Target, the UPF0301 protein ABO_0112 from Alcanivorax borkumensis: MSMENSPLKYQLLVAMPQMADPDFEHSVTYIVEHSSEGAMGLTLNRPVQISLGDILSDMDIEIEVPPSERHRVVAGGPVQQEAGFVLHSAATRWHASIPLSDGLILTTSRDILEAIAIGEGPEQSLICLGYAGWDAGQLEQELVDNAWLSTPASRELVLETPFEQTWHAAAARIGVDMSLIATQAGHC

Starting design, a 64-residue minibinder: QKIKKIIKSFLFLLKFFIKAAEYYLDNNKEDDDEEEYEEFIEDFMEMIIKNYLQMMKKILKILQ

Predicted complex (target, then binder):
């Protein structure tokens, strides 16, 4: 690790097995912004009971085409949970989008949800309610403290991998078997 | 203090919206559709106002 030369932007943070915080236990969090002033990320694998249909109805968006199961809803983090942050791919001109990594795009404008409701949105997406935030220096200190592994984000892990598999799959991308680490008395 | 964190969170999101506006404008250089441009402006302003109001709600709860 060379923290000075390796920004964490566009990395997945994979919680080490000893993570005790119930908000982050076994979590995989996609870092979408990282600077000296802090970081912002979206947790990918914490599904919620709220359906996309419920979200669309609450926003008074008429559903003409029921969203497929490829549009999934998660708790993206504890900050501003009333806000939706939509991870998707394929270039489309939504009103509030930024390109990320591996062809992924983050959109927060209503137009993408309206498009999904009429069958004209992206073919798959991850709708994150809220986000995770780190204060200045906080994420860097957590890495020094071995709270997280990091691996480059991939489109498959973000949009396709089943939630119960995401933690192990993300670690496996860098050759880490999380079952082995936990068996060795949770060192890390 | 808690209020300072709330303001920082709003400022962080505002930076996101500015980046998104730049991306939208860069990808729509041929601005022949006045109606689409007006919709973009309305949505952008609505997002800013909504987040400002949410910030104020959080601050007011702390001051109770």
């Amino acid at each position: 690790m060379s923290m000075e030369n390796s920004p964490l932007k566009y990395q997945l943070l994979v919680a080490m097995p000893q993570m005790a915080d119930p908000d982050f236990e076994h979590s995989v969090t996609y870092i979408v912004e990282h600077s000296s002033e802090g970081a912002m990320g979206l947790t990918l694998n914490r599904p919620v009971q709220i359906s996309l249909g419920d979200i669309l109805s609450d926003m008074d968006i008429e559903i003409e085409v029921p969203p497929s199961e490829r549009h999934r809803v998660v708790a993206g983090g504890p900050v501003q949970q009333e806000a939706g942050f939509v991870l998707h791919s394929a270039a489309t001109r939504w009103h509030a989008s930024i390109p990320l990594s591996d062809g992924l795009i983050l959109t927060t404008s209503r137009d993408i949800l309206e498009a999904i409701a009429i069958g004209e949105g992206p073919e798959q997406s991850l709708i994150c309610l809220g986000y995770a935030g780190w204060d200045a220096g906080q994420l860097e200190q957590e890495l020094v403290d071995n709270a997280w592994l990091s691996t480059p984000a991939s489109r498959e892990l973000v949009l396709e991998t089943p939630f119960e598999q995401t933690w192990h799959a993300a670690a496996a991308r860098i050759g880490v078997d999380m079952s082995l680490i936990a068996t060795q008395a949770g060192h890390c | 203090q808690k209020i300072k964190k709330i303001i920082k969170s709003f400022l962080f999101l505002l930076k996101f919206f500015i980046k998104a506006a730049e991306y939208y404008l860069d990808n729509n250089k041929e601005d022949d559709d006045e109606e689409e441009y007006e919709e973009f402006i309305e949505d952008f302003m609505e997002m800013i106002i909504k987040n400002y109001l949410q910030m104020m709600k959080k601050i007011l709860k702390i001051l109770q």

The binder lays two helices across a surface of strands and loops. Helix 1 covers the hydrophobic target residues M40, F85, I98 and L106, with the target's acidic E33 and E37 alongside. Helix 2 meets target loop residues Q80, H95, A96 and S109. Every structure and every effect on binding described here is computed rather than measured. Each variant is built on the best design so far, the incumbent, and compared with it.

The first variant is N28→H/F44→I. In the binder, loop residue N28 only grazes target R93, and F44 in helix 2 has no consistent partner on the target. The predicted consequence is that binding holds, so the starting design remains the incumbent. H28 lies against target R93 and hydrogen-bonds to it, I44 brushes target H95 and A96, and binder E36 gains a salt bridge to the same arginine. Such polar contacts may be worth little because they compete with water.

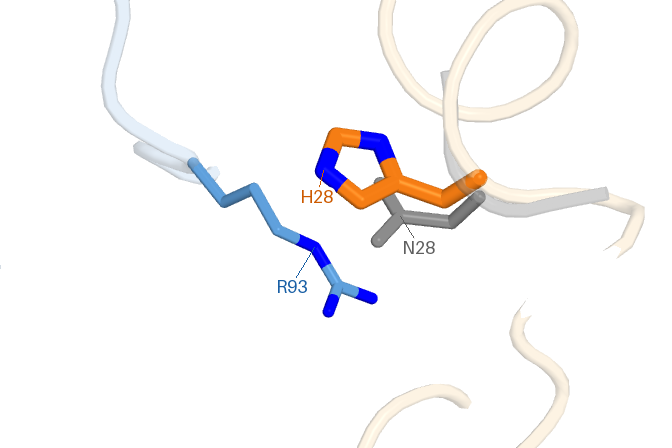
N28→H beside target R93, with the old side chain in gray, the new one in orange and the target in blue. These views use one predicted model apiece and draw its polar contacts as dashes; the text goes by what most predictions agree on, which may be fewer bonds.

F12→M/N28→H pairs the same loop mutation with one in helix 1, where F12 rests on target E33 and M40. No effect on affinity is expected, and neither mutation is kept. M12 settles against target A39, M40 and Y131, while H28 this time hardly reaches target R93. One hydrophobic side chain seems to stand in for another in this setting.

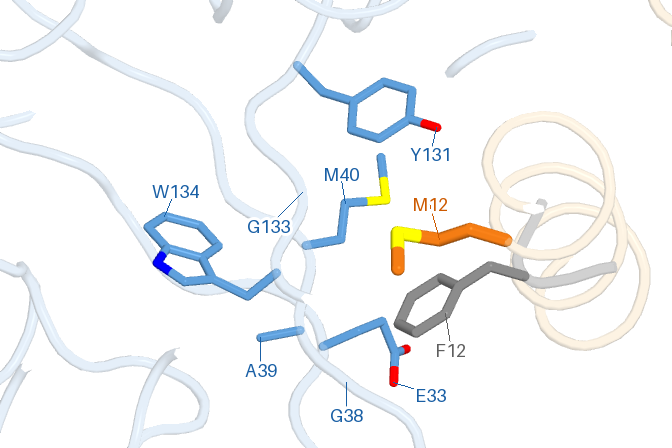
F12→M among target E33, A39, M40, Y131 and their neighbours.

M47→E changes a helix 2 residue that sits against target A96 and S109. Introducing it decreases the predicted affinity, and it is dropped. The variant cannot be placed on the target with confidence, so there are no new contacts to read. A plausible cause is the cost of stripping water from a carboxylate at a spot that held a nonpolar side chain.

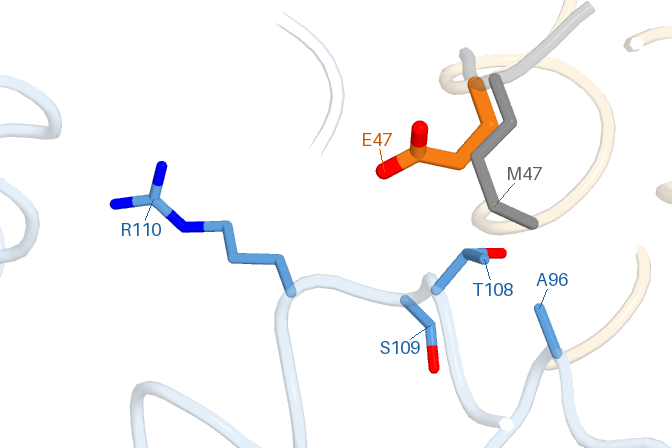
M47→E with target A96, T108, S109 and R110.

K19→Y/N28→Q/M47→P alters both helices and the loop. K19 in helix 1 forms a salt bridge with target E33, though it also lies near the like-charged target K9. N28 skims target R93, and M47 contacts target A96 and S109. Binding-wise, the variant is modelled as impaired, and the incumbent stands. No reliable pose emerges. Proline tends to break a helix and tyrosine cannot keep the salt bridge, so either could contribute, but their effects cannot be separated.

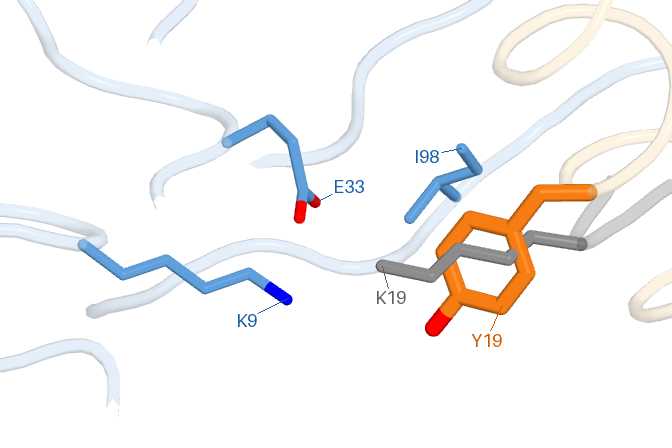
K19→Y with target K9, E33 and I98.

Q54→K replaces a helix 2 glutamine that is only just in reach of target E82. In silico, it should not alter affinity, and it is not carried forward. K54 lies along target E82 and forms a salt bridge with it. An exposed ion pair often barely repays the water it displaces, which may be the case here. Elsewhere, some contacts are gained and others lost.

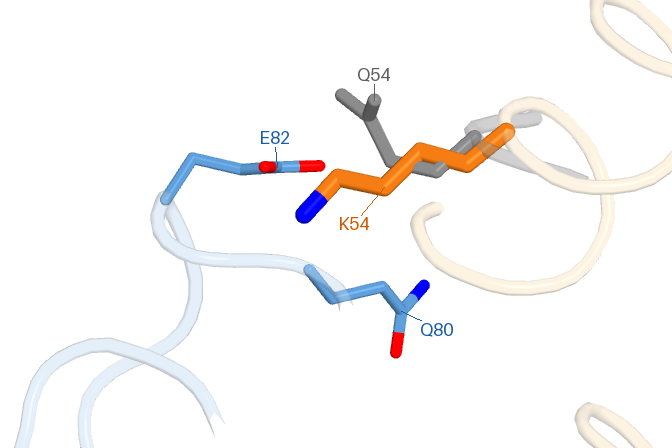
Q54→K beside target Q80 and E82.

In K19→Y/Q54→Y, tyrosines replace the lysine paired with target E33 and the glutamine at the fringe of target E82. The computed consequence is that binding worsens, and the variant is set aside. Its position on the target is uncertain. Both variants containing Y19 fare worse, which suggests that the salt bridge to target E33 matters, although neither tests that mutation alone.

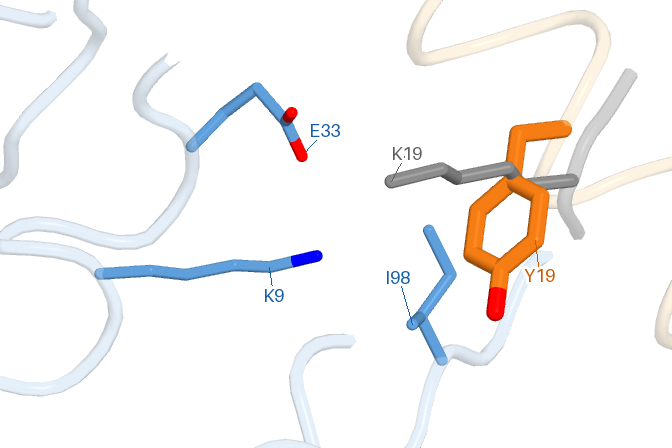
K19→Y in this variant, shown with target K9, E33 and I98.

K58→S shortens a residue near the end of helix 2 that makes glancing contact with target Q80 and E82. Expected effect on affinity: none, and K58 stays. The serine has no lasting contact with the target, so the lysine probably contributes little in this design.

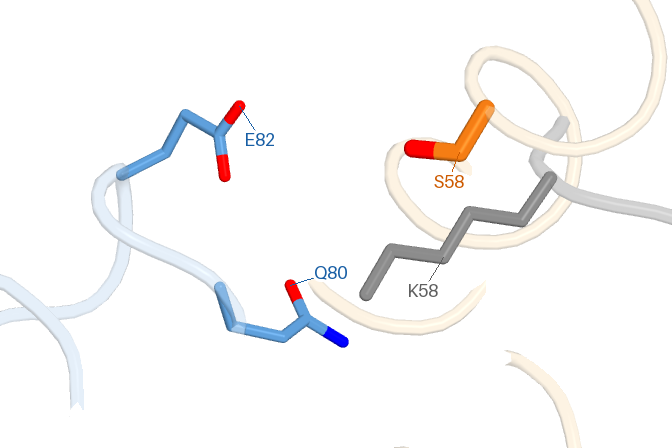
K58→S near target Q80 and E82.

K15→N changes the helix 1 lysine that forms a salt bridge with target E37. Introducing it leaves predicted affinity about the same, and the incumbent is unchanged. N15 finds no steady partner, while binder F12 now leans on target E37. This salt bridge appears dispensable, perhaps because it is well solvated or because the neighbouring packing compensates.

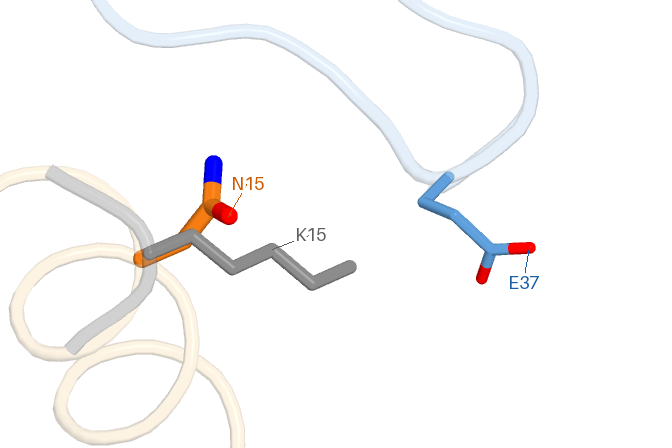
K15→N next to target E37.

F40→M swaps a helix 2 aromatic that lies against target H95. In binding terms, the variant is predicted to be unchanged, and it is not adopted. The new methionine covers the same histidine, which suggests that this contact does not depend on an aromatic ring.

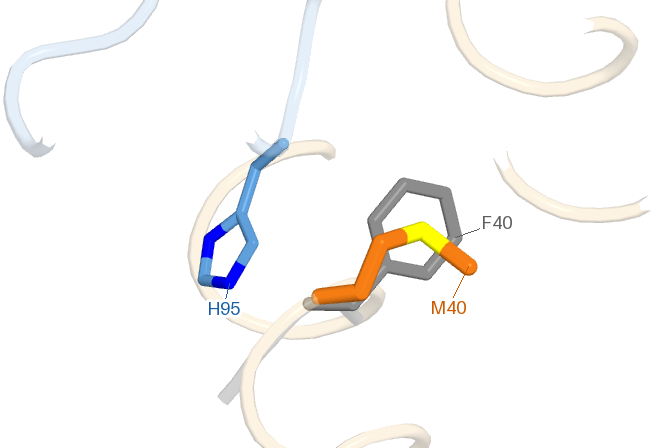
F40→M beside target H95.

E39→K/M47→L makes two changes in helix 2, where E39 grazes target H95 and M47 rests on target A96 and S109. In silico, the pair should raise affinity slightly, and this variant becomes the incumbent. K39 still only grazes the histidine, whereas L47 now fits against target T108. Binder A20 also gains contact with target I98, and binder E36 a hydrogen bond to target H95. Unlike the earlier glutamate and proline, leucine is both nonpolar and favourable to a helix, which may be why it suits position 47. The charge reversal at position 39 could share the credit.

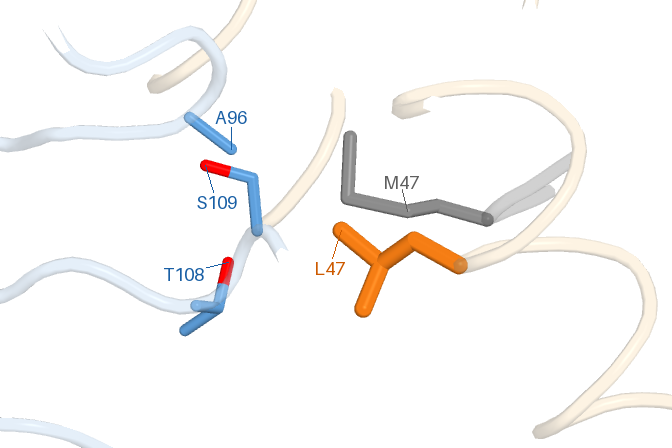
M47→L with target A96, T108 and S109.

K15→H/D43→L/N51→T replaces three polar interface residues. K15 pairs with target E37. In helix 2, D43 touches and hydrogen-bonds to target H95 while lying near the acidic target D111 and E114, and N51 hydrogen-bonds to target Q80. The predicted consequence is that binding worsens greatly, so the incumbent stays. The model finds no convincing arrangement of the complex. Since K15 could be replaced earlier without harm, suspicion falls more on the hydrogen bonds from positions 43 and 51, but no single mutation can be blamed.

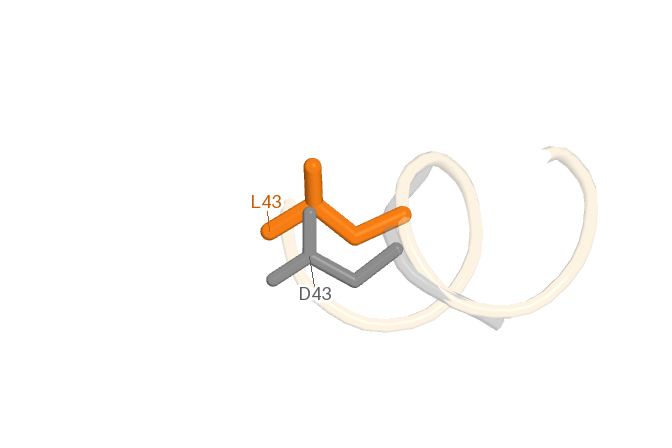
D43→L, with the old binder laid onto the new pose and no target residue near enough to draw.

F12→M now returns alone, in a design where F12 contacts target A39 and M40. Predicted effect on affinity: slightly beneficial, and M12 joins the incumbent. The methionine spreads over target G38, A39 and M40, and binder S9 gains a backbone hydrogen bond with target Y131. That bond also appears in neutral variants, so the fit of a flexible side chain is the likelier explanation. The earlier, neutral test of M12 included H28 and lacked K39 and L47, so this small gain may depend on context.

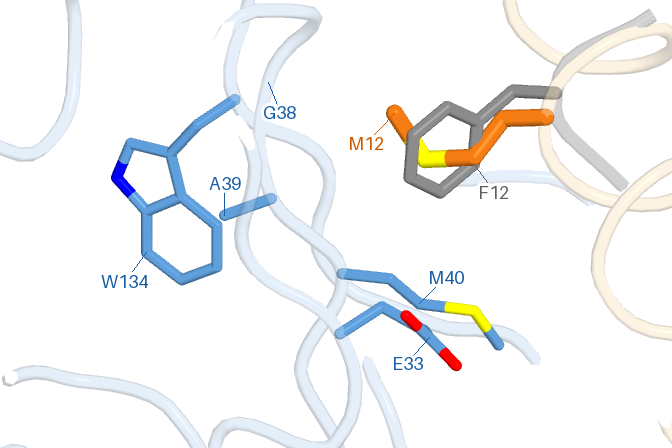
F12→M with target E33, G38, A39, M40 and W134.

F16→L changes the middle of helix 1, where the ring presses on target E33, I98, L106 and T108. Introducing it increases the computed affinity, and the mutation is carried forward. L16 keeps target E33, I98 and L106, gives up T108 and reaches the target's M40. Because this mutation is made alone, the gain can be assigned to it. A smaller, branched side chain probably fits among these largely aliphatic strand residues more easily than a rigid ring does.

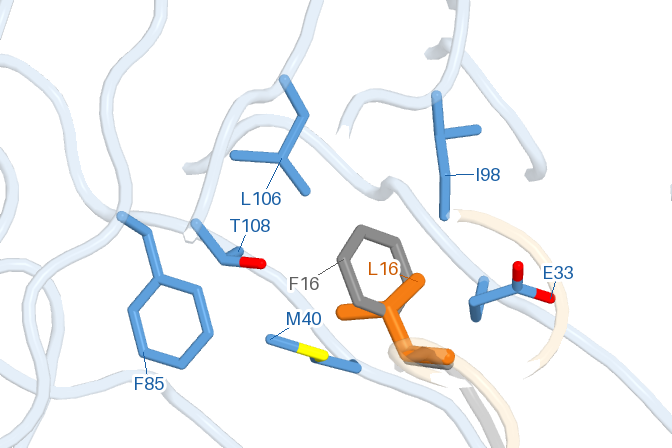
F16→L among target E33, M40, F85, I98, L106 and T108.

M12→W/D43→S/Q54→I involves both helices. In the incumbent, M12 sits on target M40, D43 hydrogen-bonds to target H95 close to target D111 and E114, and Q54 lies against target E82. Binding-wise, the variant is predicted to be slightly improved, and it takes over as incumbent. W12 spans target E37, G38, A39 and M40. S43 keeps both the hydrogen bond and the packing with target H95, and I54 contacts target Q80 as well as E82. The broad indole may cover more surface, while serine may relieve repulsion from the target's acids without giving up the hydrogen bond, which leucine could not make. How the gain divides among the three is unknown.

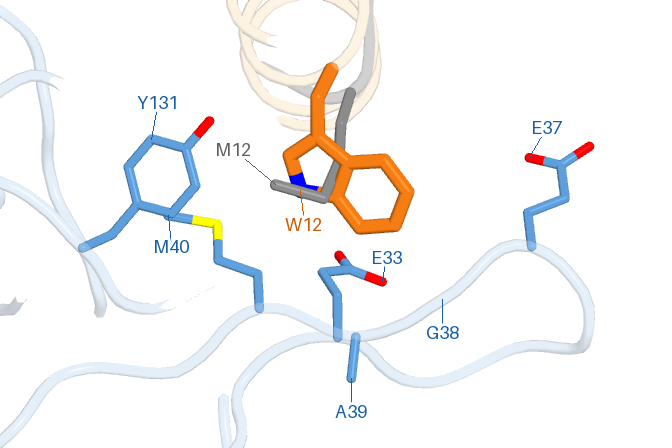
M12→W with target E33, E37, G38, A39, M40 and Y131.

L13→D changes a helix 1 leucine nestled against target Q80, F85 and Y131. In silico, it should lower affinity sharply, and L13 is retained. D13 hydrogen-bonds to target Q80 and Y131 but no longer touches target F85, and binder N51 and I54 both lose their hold on target Q80. The new hydrogen bonds apparently cannot pay for placing a charge in an aromatic patch and removing its hydrophobic partner.

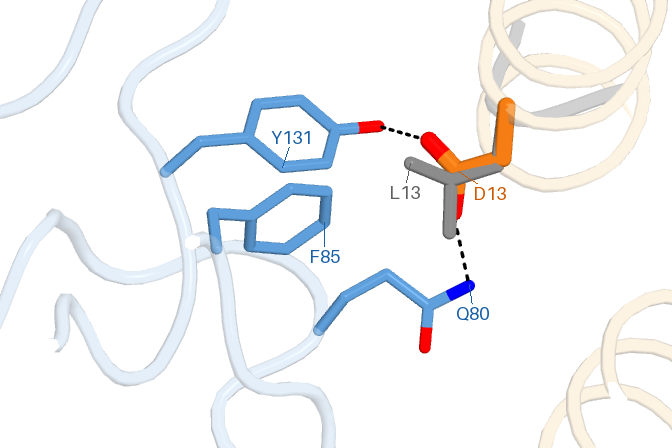
L13→D with target Q80, F85 and Y131.

W12→K/N51→K/L60→K introduces three lysines. W12 covers target E37 through M40, N51 hydrogen-bonds to target Q80, and L60, late in helix 2, makes no regular contact with the target. The modelled consequence is that binding becomes far worse, and the variant is discarded. K12 hydrogen-bonds to the backbone of target A39 and W134, K51 moves to target A83, and K60 remains without a partner. The binder also loses the contact of L16 with target M40, that of I54 with target Q80, and a salt bridge from K58 to target E82. Losing the nonpolar cover at position 12 and the hydrogen bond at position 51 are both plausible causes, though neither is isolated.

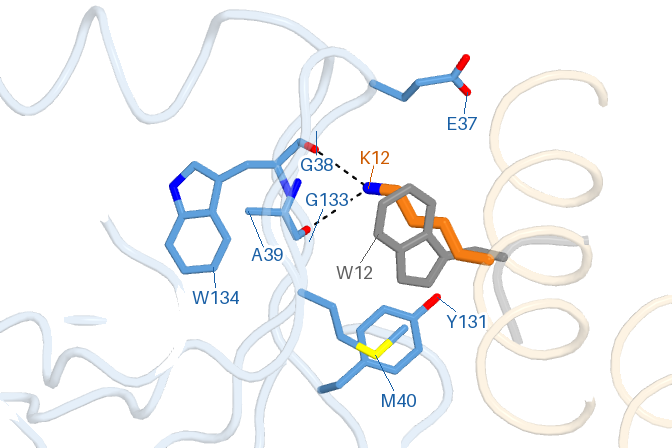
W12→K with target E37, G38, A39, M40, Y131, G133 and W134.

The best design overall is the start with F12→W/F16→L/E39→K/D43→S/M47→L/Q54→I. It is predicted to bind far better than the starting design, with moderate confidence in the modelled interface.

Final design: QKIKKIIKSFLWLLKLFIKAAEYYLDNNKEDDDEEEYEKFIESFMELIIKNYLIMMKKILKILQ

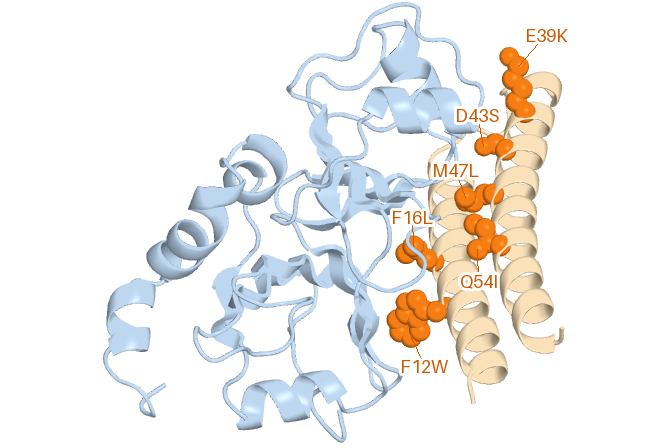
The whole final complex, with the target in pale blue, the binder in pale orange and the side chains that differ from the start as orange spheres.

Against this target, the predictions favor a hydrophobic face on helix 1. Leucine at binder position 13 meets target F85 and Y131, and leucine does better than phenylalanine at position 16, beside target M40 and I98. Position 12 suits a large nonpolar residue, methionine or tryptophan, over target G38 to M40. Binder F17, A20, Y23 and Y24 extend this face toward target T108 and H95 to P99, though they are untested. K19 seems worth keeping opposite target E33.

On helix 2, the favored pattern mixes nonpolar packing with small polar groups. It has leucine at position 47 against target T108, phenylalanine or methionine at 40 against target H95, and isoleucine at 54 by target Q80 and E82. Hydrogen bonds run from S43 to target H95 and from N51 to target Q80. Much of the support for these choices comes from combined mutations.

The predictions argue most directly against acidic residues at binder positions 13 and 47. Less directly, they disfavor lysine at 12, proline at 47, and giving up the polar partners of target E33, H95 and Q80. Adding a salt bridge to target R93 or E82, or removing the one to target E37, makes little predicted difference, so a close fit on the hydrophobic patch appears to count for more than extra charge pairs around it.